# Shaping a minibinder for a Phytophthora thioredoxin

The target is a putative thioredoxin from Phytophthora cinnamomi.

Target sequence: MLIEIKTPEDFNGAISEKQLITVQFSAPRCGGCKMVTPKVMQVAENEFLAVKFLNVSTEELENVCEEIGVDWFPAFRVC

Starting binder: SSERIKIQIKIQYAILKSLVEDNDKGKEILKKAEKLVKKIEEVDDDDDEELKKILKEFNKLFKEFFKEIF

The two are predicted to dock like this:
Amino acid sequence: MLIEIKTPEDFNGAISEKQLITVQFSAPRCGGCKMVTPKVMQVAENEFLAVKFLNVSTEELENVCEEIGVDWFPAFRVC
Amino acid sequence: SSERIKIQIKIQYAILKSLVEDNDKGKEILKKAEKLVKKIEEVDDDDDEELKKILKEFNKLFKEFFKEIF
């Protein structure tokens, strides 16, 4: 399951967990982001069951993306 | 942090595999990415510098993949 993160507080809370977290960074007019999302869900459900998967959009969380240094989409970071 | 870099590369590789299908350009990029995945298995867990170097190479292939496919 890919969990949509909508606030910086929810982002910081999620990455502070002991569980491994993968964050997908997406942008609003990103065709590749749309295509990759179903495949990310497949990978999350079939291959990396112990990893929690989040989505963060620059439209809602631009400051988070800037702090991490994400400058292309889609991008992935493991926390 | 070496574990996290290795897992990131493996997750990104799995995503590329699922997207590549019958695209010849994608298959070329995937073969290069696979070599990097095999290479990280040889890197010592303490060698963060080598893993960061491999991650840079992998991310370049990841970007190239999306530019070729989309």
């Amino acid at each position: 399951m890919l969990i949509e993160i909508k606030t910086p507080e929810d982002f910081n809370g999620a990455i502070s967990e002991k569980q491994l977290i993968t964050v997908q960074f997406s942008a609003p007019r990103c065709g590749g982001c749309k295509m990759v999302t179903p495949k990310v869900m497949q990978v999350a459900e079939n291959e990396f069951l112990a990893v929690k998967f989040l989505n963060v959009s620059t439209e809602e969380l631009e400051n988070v993306c800037e702090e991490i240094g994400v400058d292309w989409f889609p991008a992935f970071r493991v926390c | 942090s070496s574990e996290r870099i290795k897992i990131q590369i493996k997750i990104q590789y799995a995503i590329l595999k699922s997207l590549v299908e019958d695209n010849d350009k994608g298959k070329e990029i995937l073969k290069k990415a696979e070599k990097l995945v095999k290479k990280i298995e040889e890197v010592d867990d303490d060698d963060d510098e080598e893993l960061k170097k491999i991650l840079k190479e992998f991310n370049k292939l990841f970007k190239e993949f999306f530019k070729e496919i989309f």

Every structure and binding outcome here is a computed prediction, and nothing has been measured.

## Round 1

Binder Arg4, Lys10, Ile15 and Ser18, all on helix 1, touch target Leu20/Val78/Cys79, Phe48, Val40/Phe76 and Lys39, respectively. How does Arg4Val + Lys10Val + Ile15Met + Ser18Trp change binding?

Result: It erodes predicted binding, so the starting design remains the baseline. The binder finds no reliable placement, which leaves no contacts to interpret.

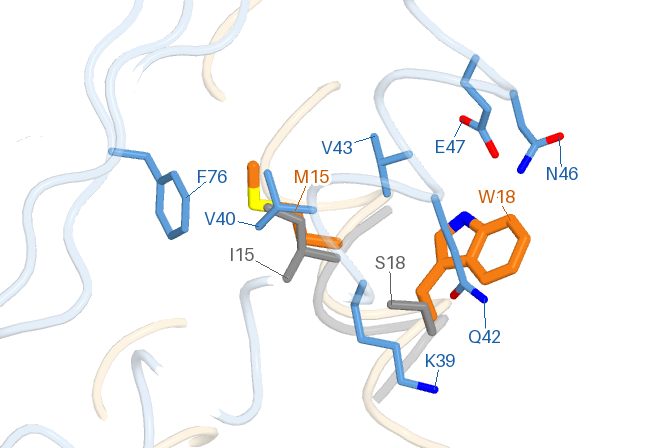
Ile15Met and Ser18Trp with target Lys39, Val40 and Phe76; old side chains are gray, new ones orange and target residues blue. Each close-up shows one of several predicted models, with close polar atoms joined by dashes; some don't hold up in repeat predictions, and the text doesn't count them.

## Round 2

Binder Lys10 rests on target Phe48, and binder Leu19 on target Val36 and Lys39. Does Lys10Arg + Leu19Phe weaken or strengthen the grip?

Result: Neither; the predicted grip is essentially unchanged, and the baseline stays. Arg10 keeps Phe48 and Phe19 adds target Met35, while binder Arg4 loses target Leu20. Both positions seem to tolerate more bulk.

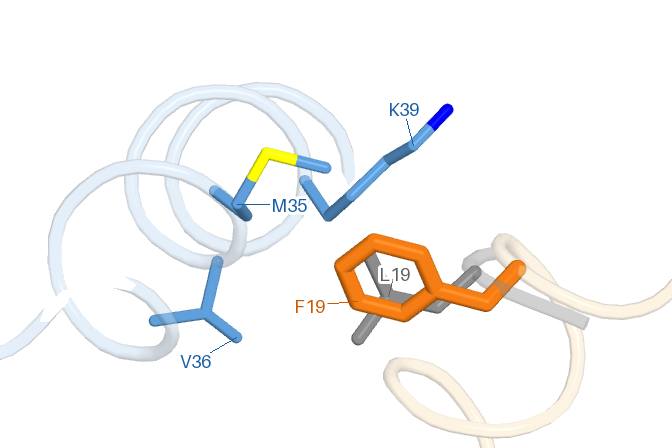
Leu19Phe with target Met35, Val36 and Lys39.

## Round 3

Binder Ile7 meets target Val78, Lys10 meets target Phe48, and Phe66, on helix 3, covers target Gly32, Val36 and Pro74. What does Ile7Val + Lys10Asn + Phe66Met do to affinity?

Result: It leaves predicted affinity about level and is not kept. Val7 and Asn10 retain their partners. Met66 loses Gly32, but binder Phe70 gains Val36, perhaps compensating.

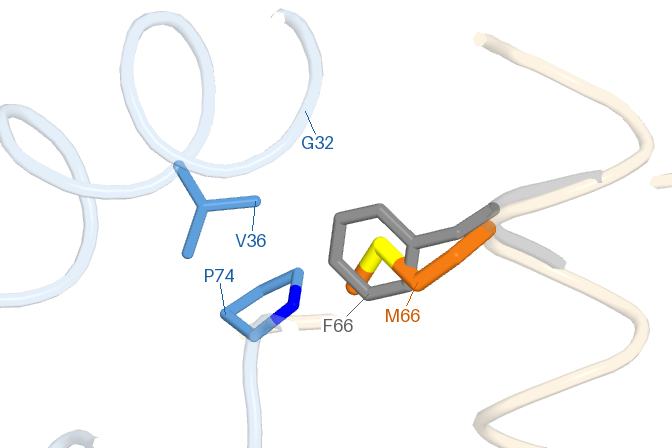
Phe66Met with target Gly32, Val36 and Pro74.

## Round 4

Binder Ile11 nestles against target Thr22, Phe48 and Phe53, and binder Lys63 against target Trp72. Would Ile11Lys + Lys63Tyr be expected to raise or lower binding?

Result: Lower it, most likely, so both are dropped. The binder docks differently, with Lys11 on target Val78 and Tyr63 on target Gly32, Val36 and Pro74. Burying a charge among aromatic rings is costly, which may explain the move, though Tyr63 could contribute.

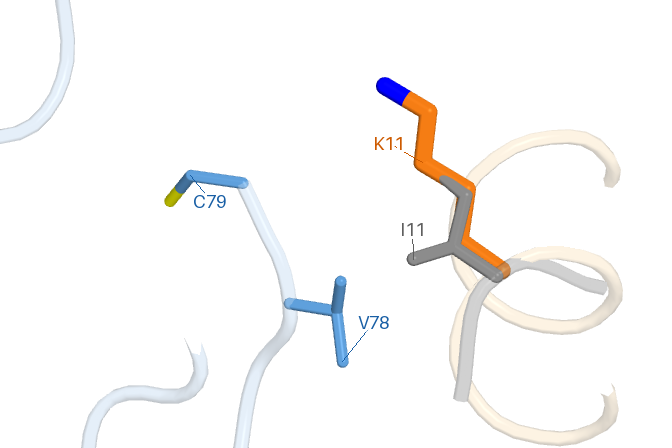
Ile11Lys with target Val78 and Cys79, the old binder overlaid on the new pose.

## Round 5

Binder Ala14, Ser18 and Phe62 touch target Val43, Lys39 and Phe76, respectively. How does Ala14Tyr + Ser18Trp + Phe62Ile alter binding?

Result: Predicted binding erodes, and the baseline stands. Tyr14 adds target Glu47 and Phe48, Trp18 adds target Gln42, and Ile62 trades Phe76 for target Trp72. Broader contact need not mean better fit: the new rings may crowd helix 1, or the lost aromatic pairing may matter.

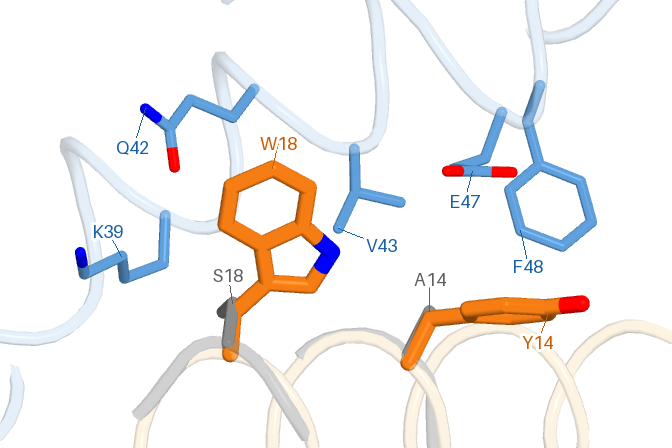
Ala14Tyr and Ser18Trp with target Lys39, Gln42, Val43, Glu47 and Phe48.

## Round 6

Binder Arg4 touches target Leu20, Val78 and Cys79; binder Gln12 and Phe62 share target Phe76; binder Leu19 touches target Val36 and Lys39. Does Arg4Glu + Gln12Phe + Leu19Phe + Phe62Tyr loosen or tighten the grip?

Result: It loosens the modelled grip and is discarded. Glu4 loses Cys79, Phe12 keeps Phe76, Phe19 adds target Met35, and Tyr62 adds target Trp72. These mostly preserved or expanded contacts do not explain the decline.

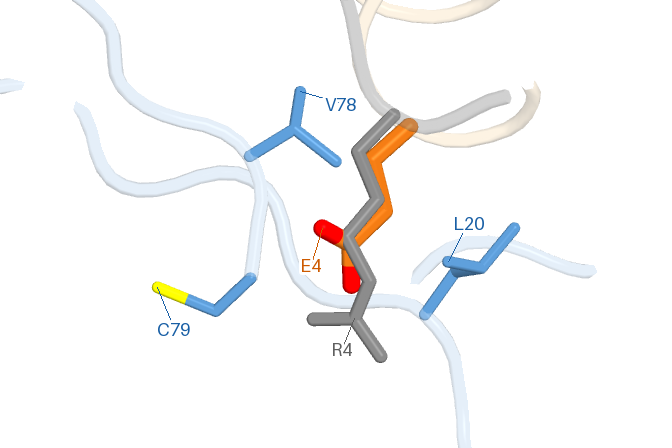
Arg4Glu with target Leu20, Val78 and Cys79.

## Round 7

Binder Arg4 lies against target Leu20, Val78 and Cys79, and binder Phe66 against target Gly32, Val36 and Pro74. What happens to affinity with Arg4Lys + Phe66Tyr?

Result: Predicted affinity hardly moves, so the baseline stays. Lys4 keeps all its partners. Tyr66 gives up Val36 but hydrogen-bonds to the backbone of target Phe73, possibly an even exchange.

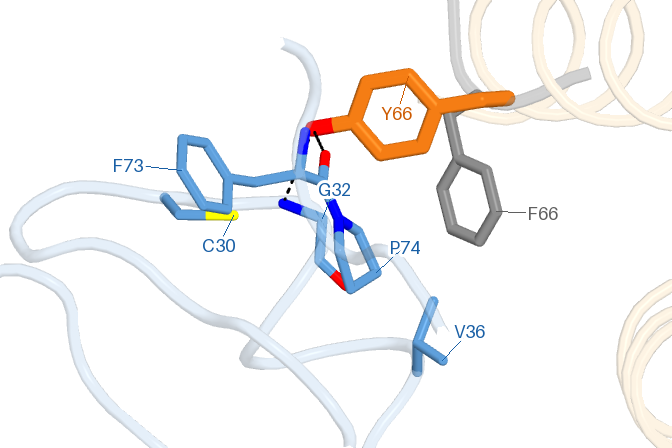
Phe66Tyr with target Gly32, Val36, Phe73 and Pro74.

## Round 8

Binder Ser18 and Leu19 both touch target Lys39, and Leu19 also meets target Val36. Should Ser18Leu + Leu19Met raise or lower binding?

Result: Raise it, by prediction, and this becomes the baseline. Leu18 extends to target Gln42 and Met19 to target Met35. Lysine and glutamine have hydrocarbon stems, which leucine probably covers better than serine can, though neither mutation is tested alone.

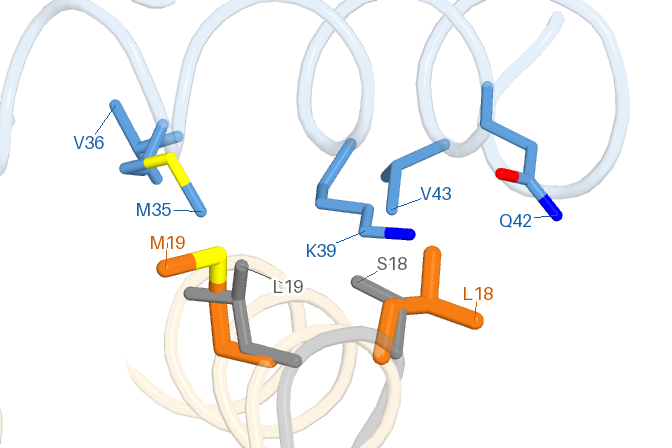
Ser18Leu and Leu19Met with target Met35, Val36, Lys39 and Gln42.

## Round 9

Binder Gln8 hydrogen-bonds to the backbone of target Phe76 and touches target Val78; binder Phe66 spans target Gly32, Val36 and Pro74. How does Gln8Met + Phe66Leu affect binding?

Result: It erodes computed binding, and neither is kept. Met8 touches target Arg77 and Val78 but cannot replace the amide's hydrogen bond, while Leu66 holds only Pro74. Either loss could be responsible.

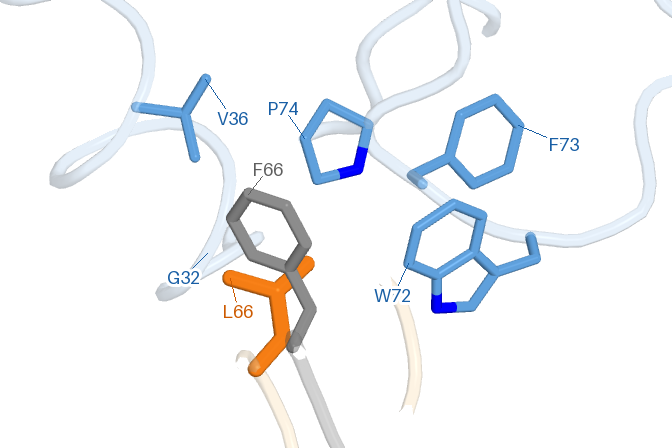
Phe66Leu with target Gly32, Val36 and Pro74.

## Round 10

Binder Arg4 touches target Val78 and Cys79, Ala14 target Val43, and Met19 target Met35, Val36 and Lys39; binder Asn23 has no lasting contact. Does Arg4Pro + Ala14Ser + Met19Leu + Asn23Leu weaken or strengthen the grip?

Result: It strengthens the predicted grip, and all four carry forward. Pro4 keeps Val78, Ser14 hydrogen-bonds to target Glu47, Leu19 keeps Met35 and Lys39, and Leu23 reaches Met35. Binder Asp22 also forms a salt bridge with Lys39. The polar pairings may help, but credit belongs to the set.

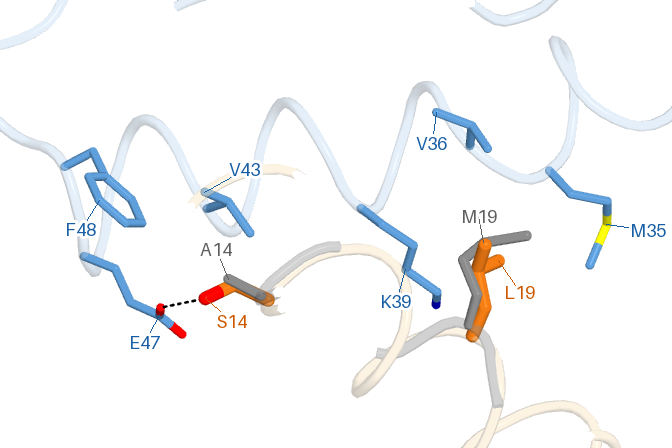
Met19Leu and Ala14Ser with target Met35, Lys39, Val43 and Glu47.

## Round 11

Binder Ile7 sits on target Leu20 and Val78, and binder Ile15 on target Val36, Val40 and Phe76. What does Ile7Thr + Ile15Val do to affinity?

Result: It leaves predicted affinity much as it was, and the baseline holds. Thr7 keeps both partners, while Val15 exchanges Phe76 for target Lys39 and Val43. Smaller branched side chains apparently suffice.

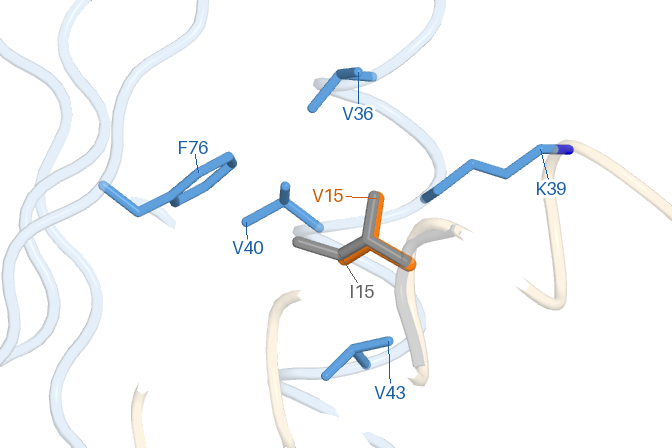
Ile15Val with target Val36, Lys39, Val40, Val43 and Phe76.

## Round 12

Binder Ile15 still touches target Val36, Val40 and Phe76, and binder Asp22 pairs with target Lys39. Would Ile15Val + Asp22Glu be expected to raise or lower binding?

Result: Neither, most likely, so the pair is set aside. Val15 swaps Phe76 for Lys39, and Glu22 preserves the salt bridge, suggesting that either acid can reach.

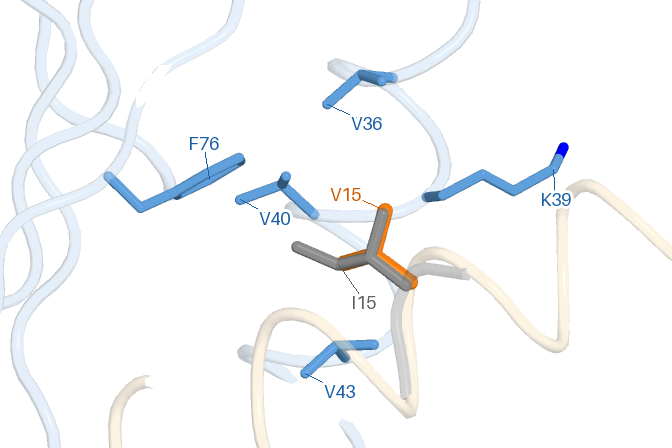
Ile15Val with target Val36, Lys39, Val40 and Phe76.

## Round 13

Binder Ile7 contacts target Leu20 and Val78, while binder Ile69, on helix 3, has no stable target partner. How does Ile7Thr + Ile69Phe change binding?

Result: It boosts predicted binding and becomes the baseline. Thr7 keeps its partners, and Phe69 still has none. Binder Glu3 gains Leu20, and binder Gln8 gains target Arg77 and a hydrogen bond to Val78's backbone. Phe69 may act indirectly, but it is never tested alone.

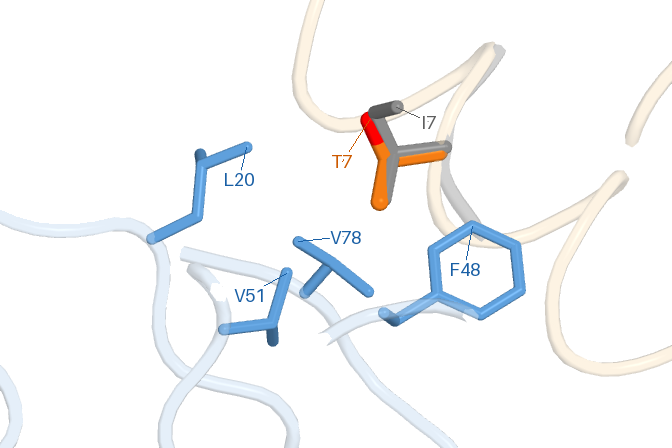
Ile7Thr with target Leu20, Phe48, Val51 and Val78.

## Round 14

Binder Lys10 leans on target Phe48, and binder Ile15 on target Val36, Val40 and Phe76. Does Lys10Arg + Ile15Val loosen or tighten the grip?

Result: Neither; the modelled grip is about the same, and the baseline stays. Arg10 keeps Phe48, and Val15 trades Phe76 for target Lys39 and Val43. Binder Gln8 loses its recent gains, so those may not be decisive.

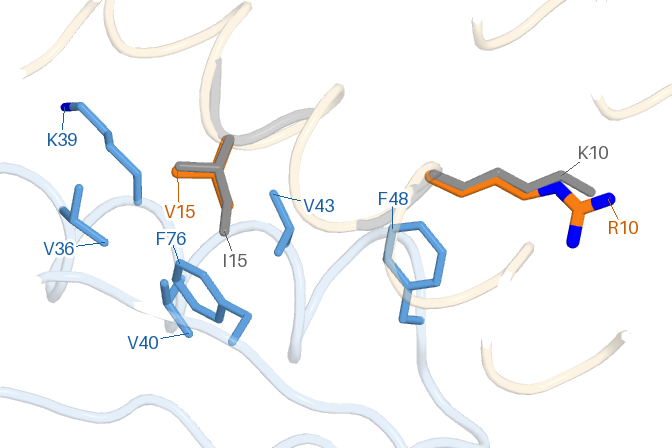
Ile15Val and Lys10Arg with target Val36, Lys39, Val40, Val43 and Phe48.

## Round 15

Binder Leu18 covers target Lys39 and Gln42, and binder Leu19 covers target Met35 and Lys39. What does Leu18Phe + Leu19Glu do to affinity?

Result: It reduces predicted affinity sharply and is discarded. Phe18 retains only Lys39, and Glu19 only Met35, forming no salt bridge despite the nearby lysine. A charge against methionine is probably a poor match, and the rigid ring may fit less well than leucine.

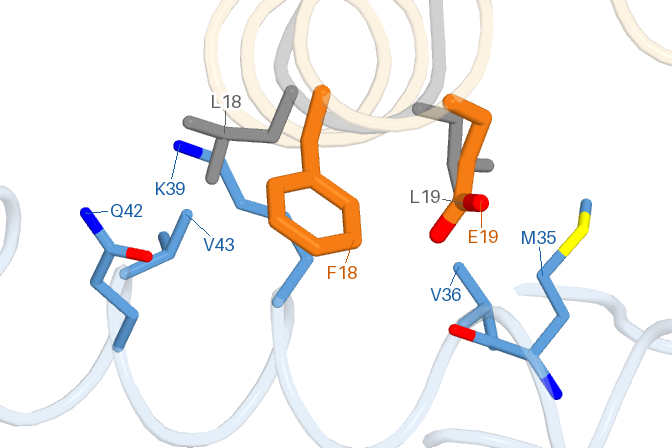
Leu18Phe and Leu19Glu with target Met35, Lys39 and Gln42.

## Round 16

Binder Lys63 touches target Trp72, and binder Phe66 now spans target Gly32, Val36, Trp72 and Pro74. Should Lys63Phe + Phe66Tyr raise or lower binding?

Result: Lower it greatly, by prediction, so the baseline stands. Phe63 keeps Trp72, but Tyr66 loses Val36 and Trp72 and lacks its round 7 hydrogen bond. Since Tyr66 was tolerated then, the trouble may be Phe63, the pairing or the changed baseline.

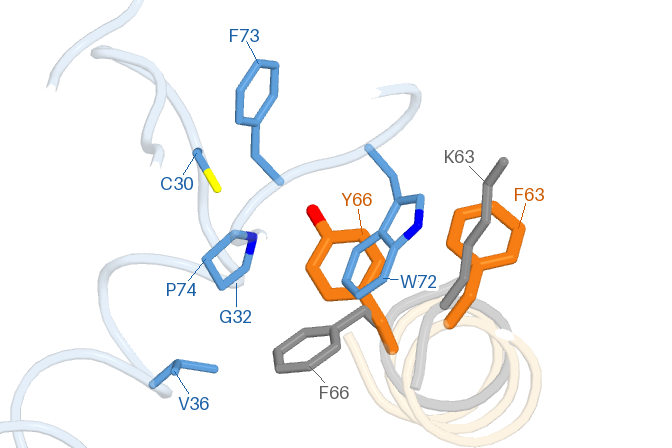
Lys63Phe and Phe66Tyr with target Gly32, Val36, Trp72 and Pro74.

## Round 17

Binder Ile15 touches target Val36, Val40 and Phe76, and Asp22 pairs with target Lys39; binder Ala33, on helix 2, has no regular target contact. How does Ile15Val + Asp22Glu + Ala33Gln alter binding?

Result: Predicted binding improves, and all three enter the baseline. Val15 trades Phe76 for Lys39 and target Val43, Glu22 keeps the bridge, and binder Phe70 gains target Gly31. Gln33 gains no partner. The first two mutations were neutral in round 12, but on another baseline, so the cause remains unclear.

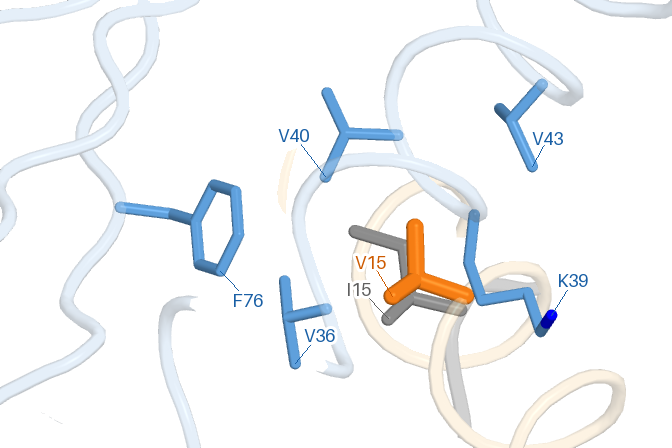
Ile15Val with target Val36, Lys39, Val40, Val43 and Phe76.

## Round 18

Binder Leu18 rests on target Lys39 and Gln42, and binder Phe66 on target Gly32, Val36, Trp72 and Pro74. Does Leu18Val + Phe66Leu weaken or strengthen the grip?

Result: It weakens the predicted grip and is not kept. Val18 loses Gln42, and Leu66 again holds only Pro74. Both seem to lack the reach of the residues they replace.

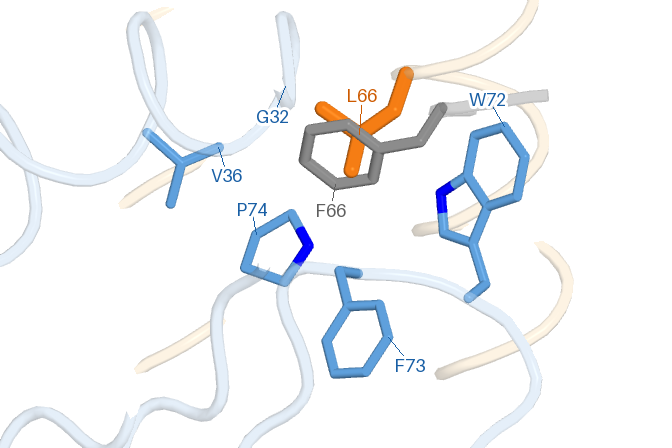
Phe66Leu with target Gly32, Val36, Trp72 and Pro74.

## What this target wants

The best design comes from round 17. It has a confidently modelled interface and is predicted to bind far better than the start.

Final binder: SSEPIKTQIKIQYSVLKLLVEELDKGKEILKKQEKLVKKIEEVDDDDDEELKKILKEFNKLFKEFFKEFF

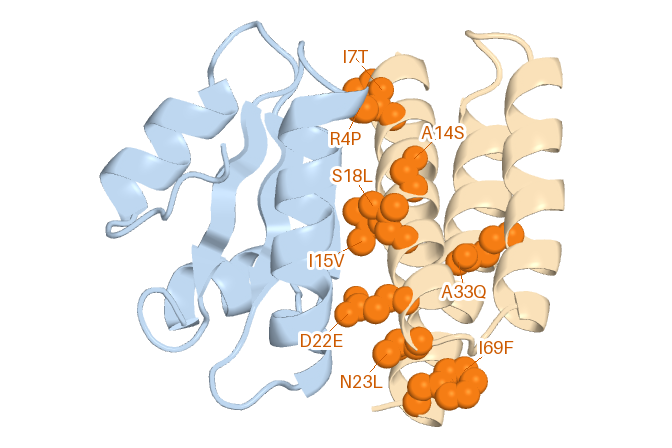
The final complex, with the target pale blue, the binder pale orange and side chains that differ from the start as orange spheres.

On binder helix 1, the predictions favor hydrophobic Ile11 against target Thr22, Phe48 and Phe53, a branched aliphatic residue at 15, and leucines at 18 and 19 over target Met35, Lys39 and Gln42. Around these sit polar partners: binder Gln8 for the target Phe76 backbone, Ser14 for target Glu47, and an acid at 22 for target Lys39. Binder positions 4, 7 and 10 accept more variety.

Along helix 3 and beyond, they favor binder Phe62 on target Phe76, Lys63 on target Trp72, Phe66 across target Gly32, Val36, Trp72 and Pro74, and Phe70 on target Gly31, Gly32 and Met35.

They disfavor lysine at binder position 11, glutamate at 19, aromatics at 18 or 63, and leucine at 66. Each appeared only alongside other mutations, so these cautions are inferences.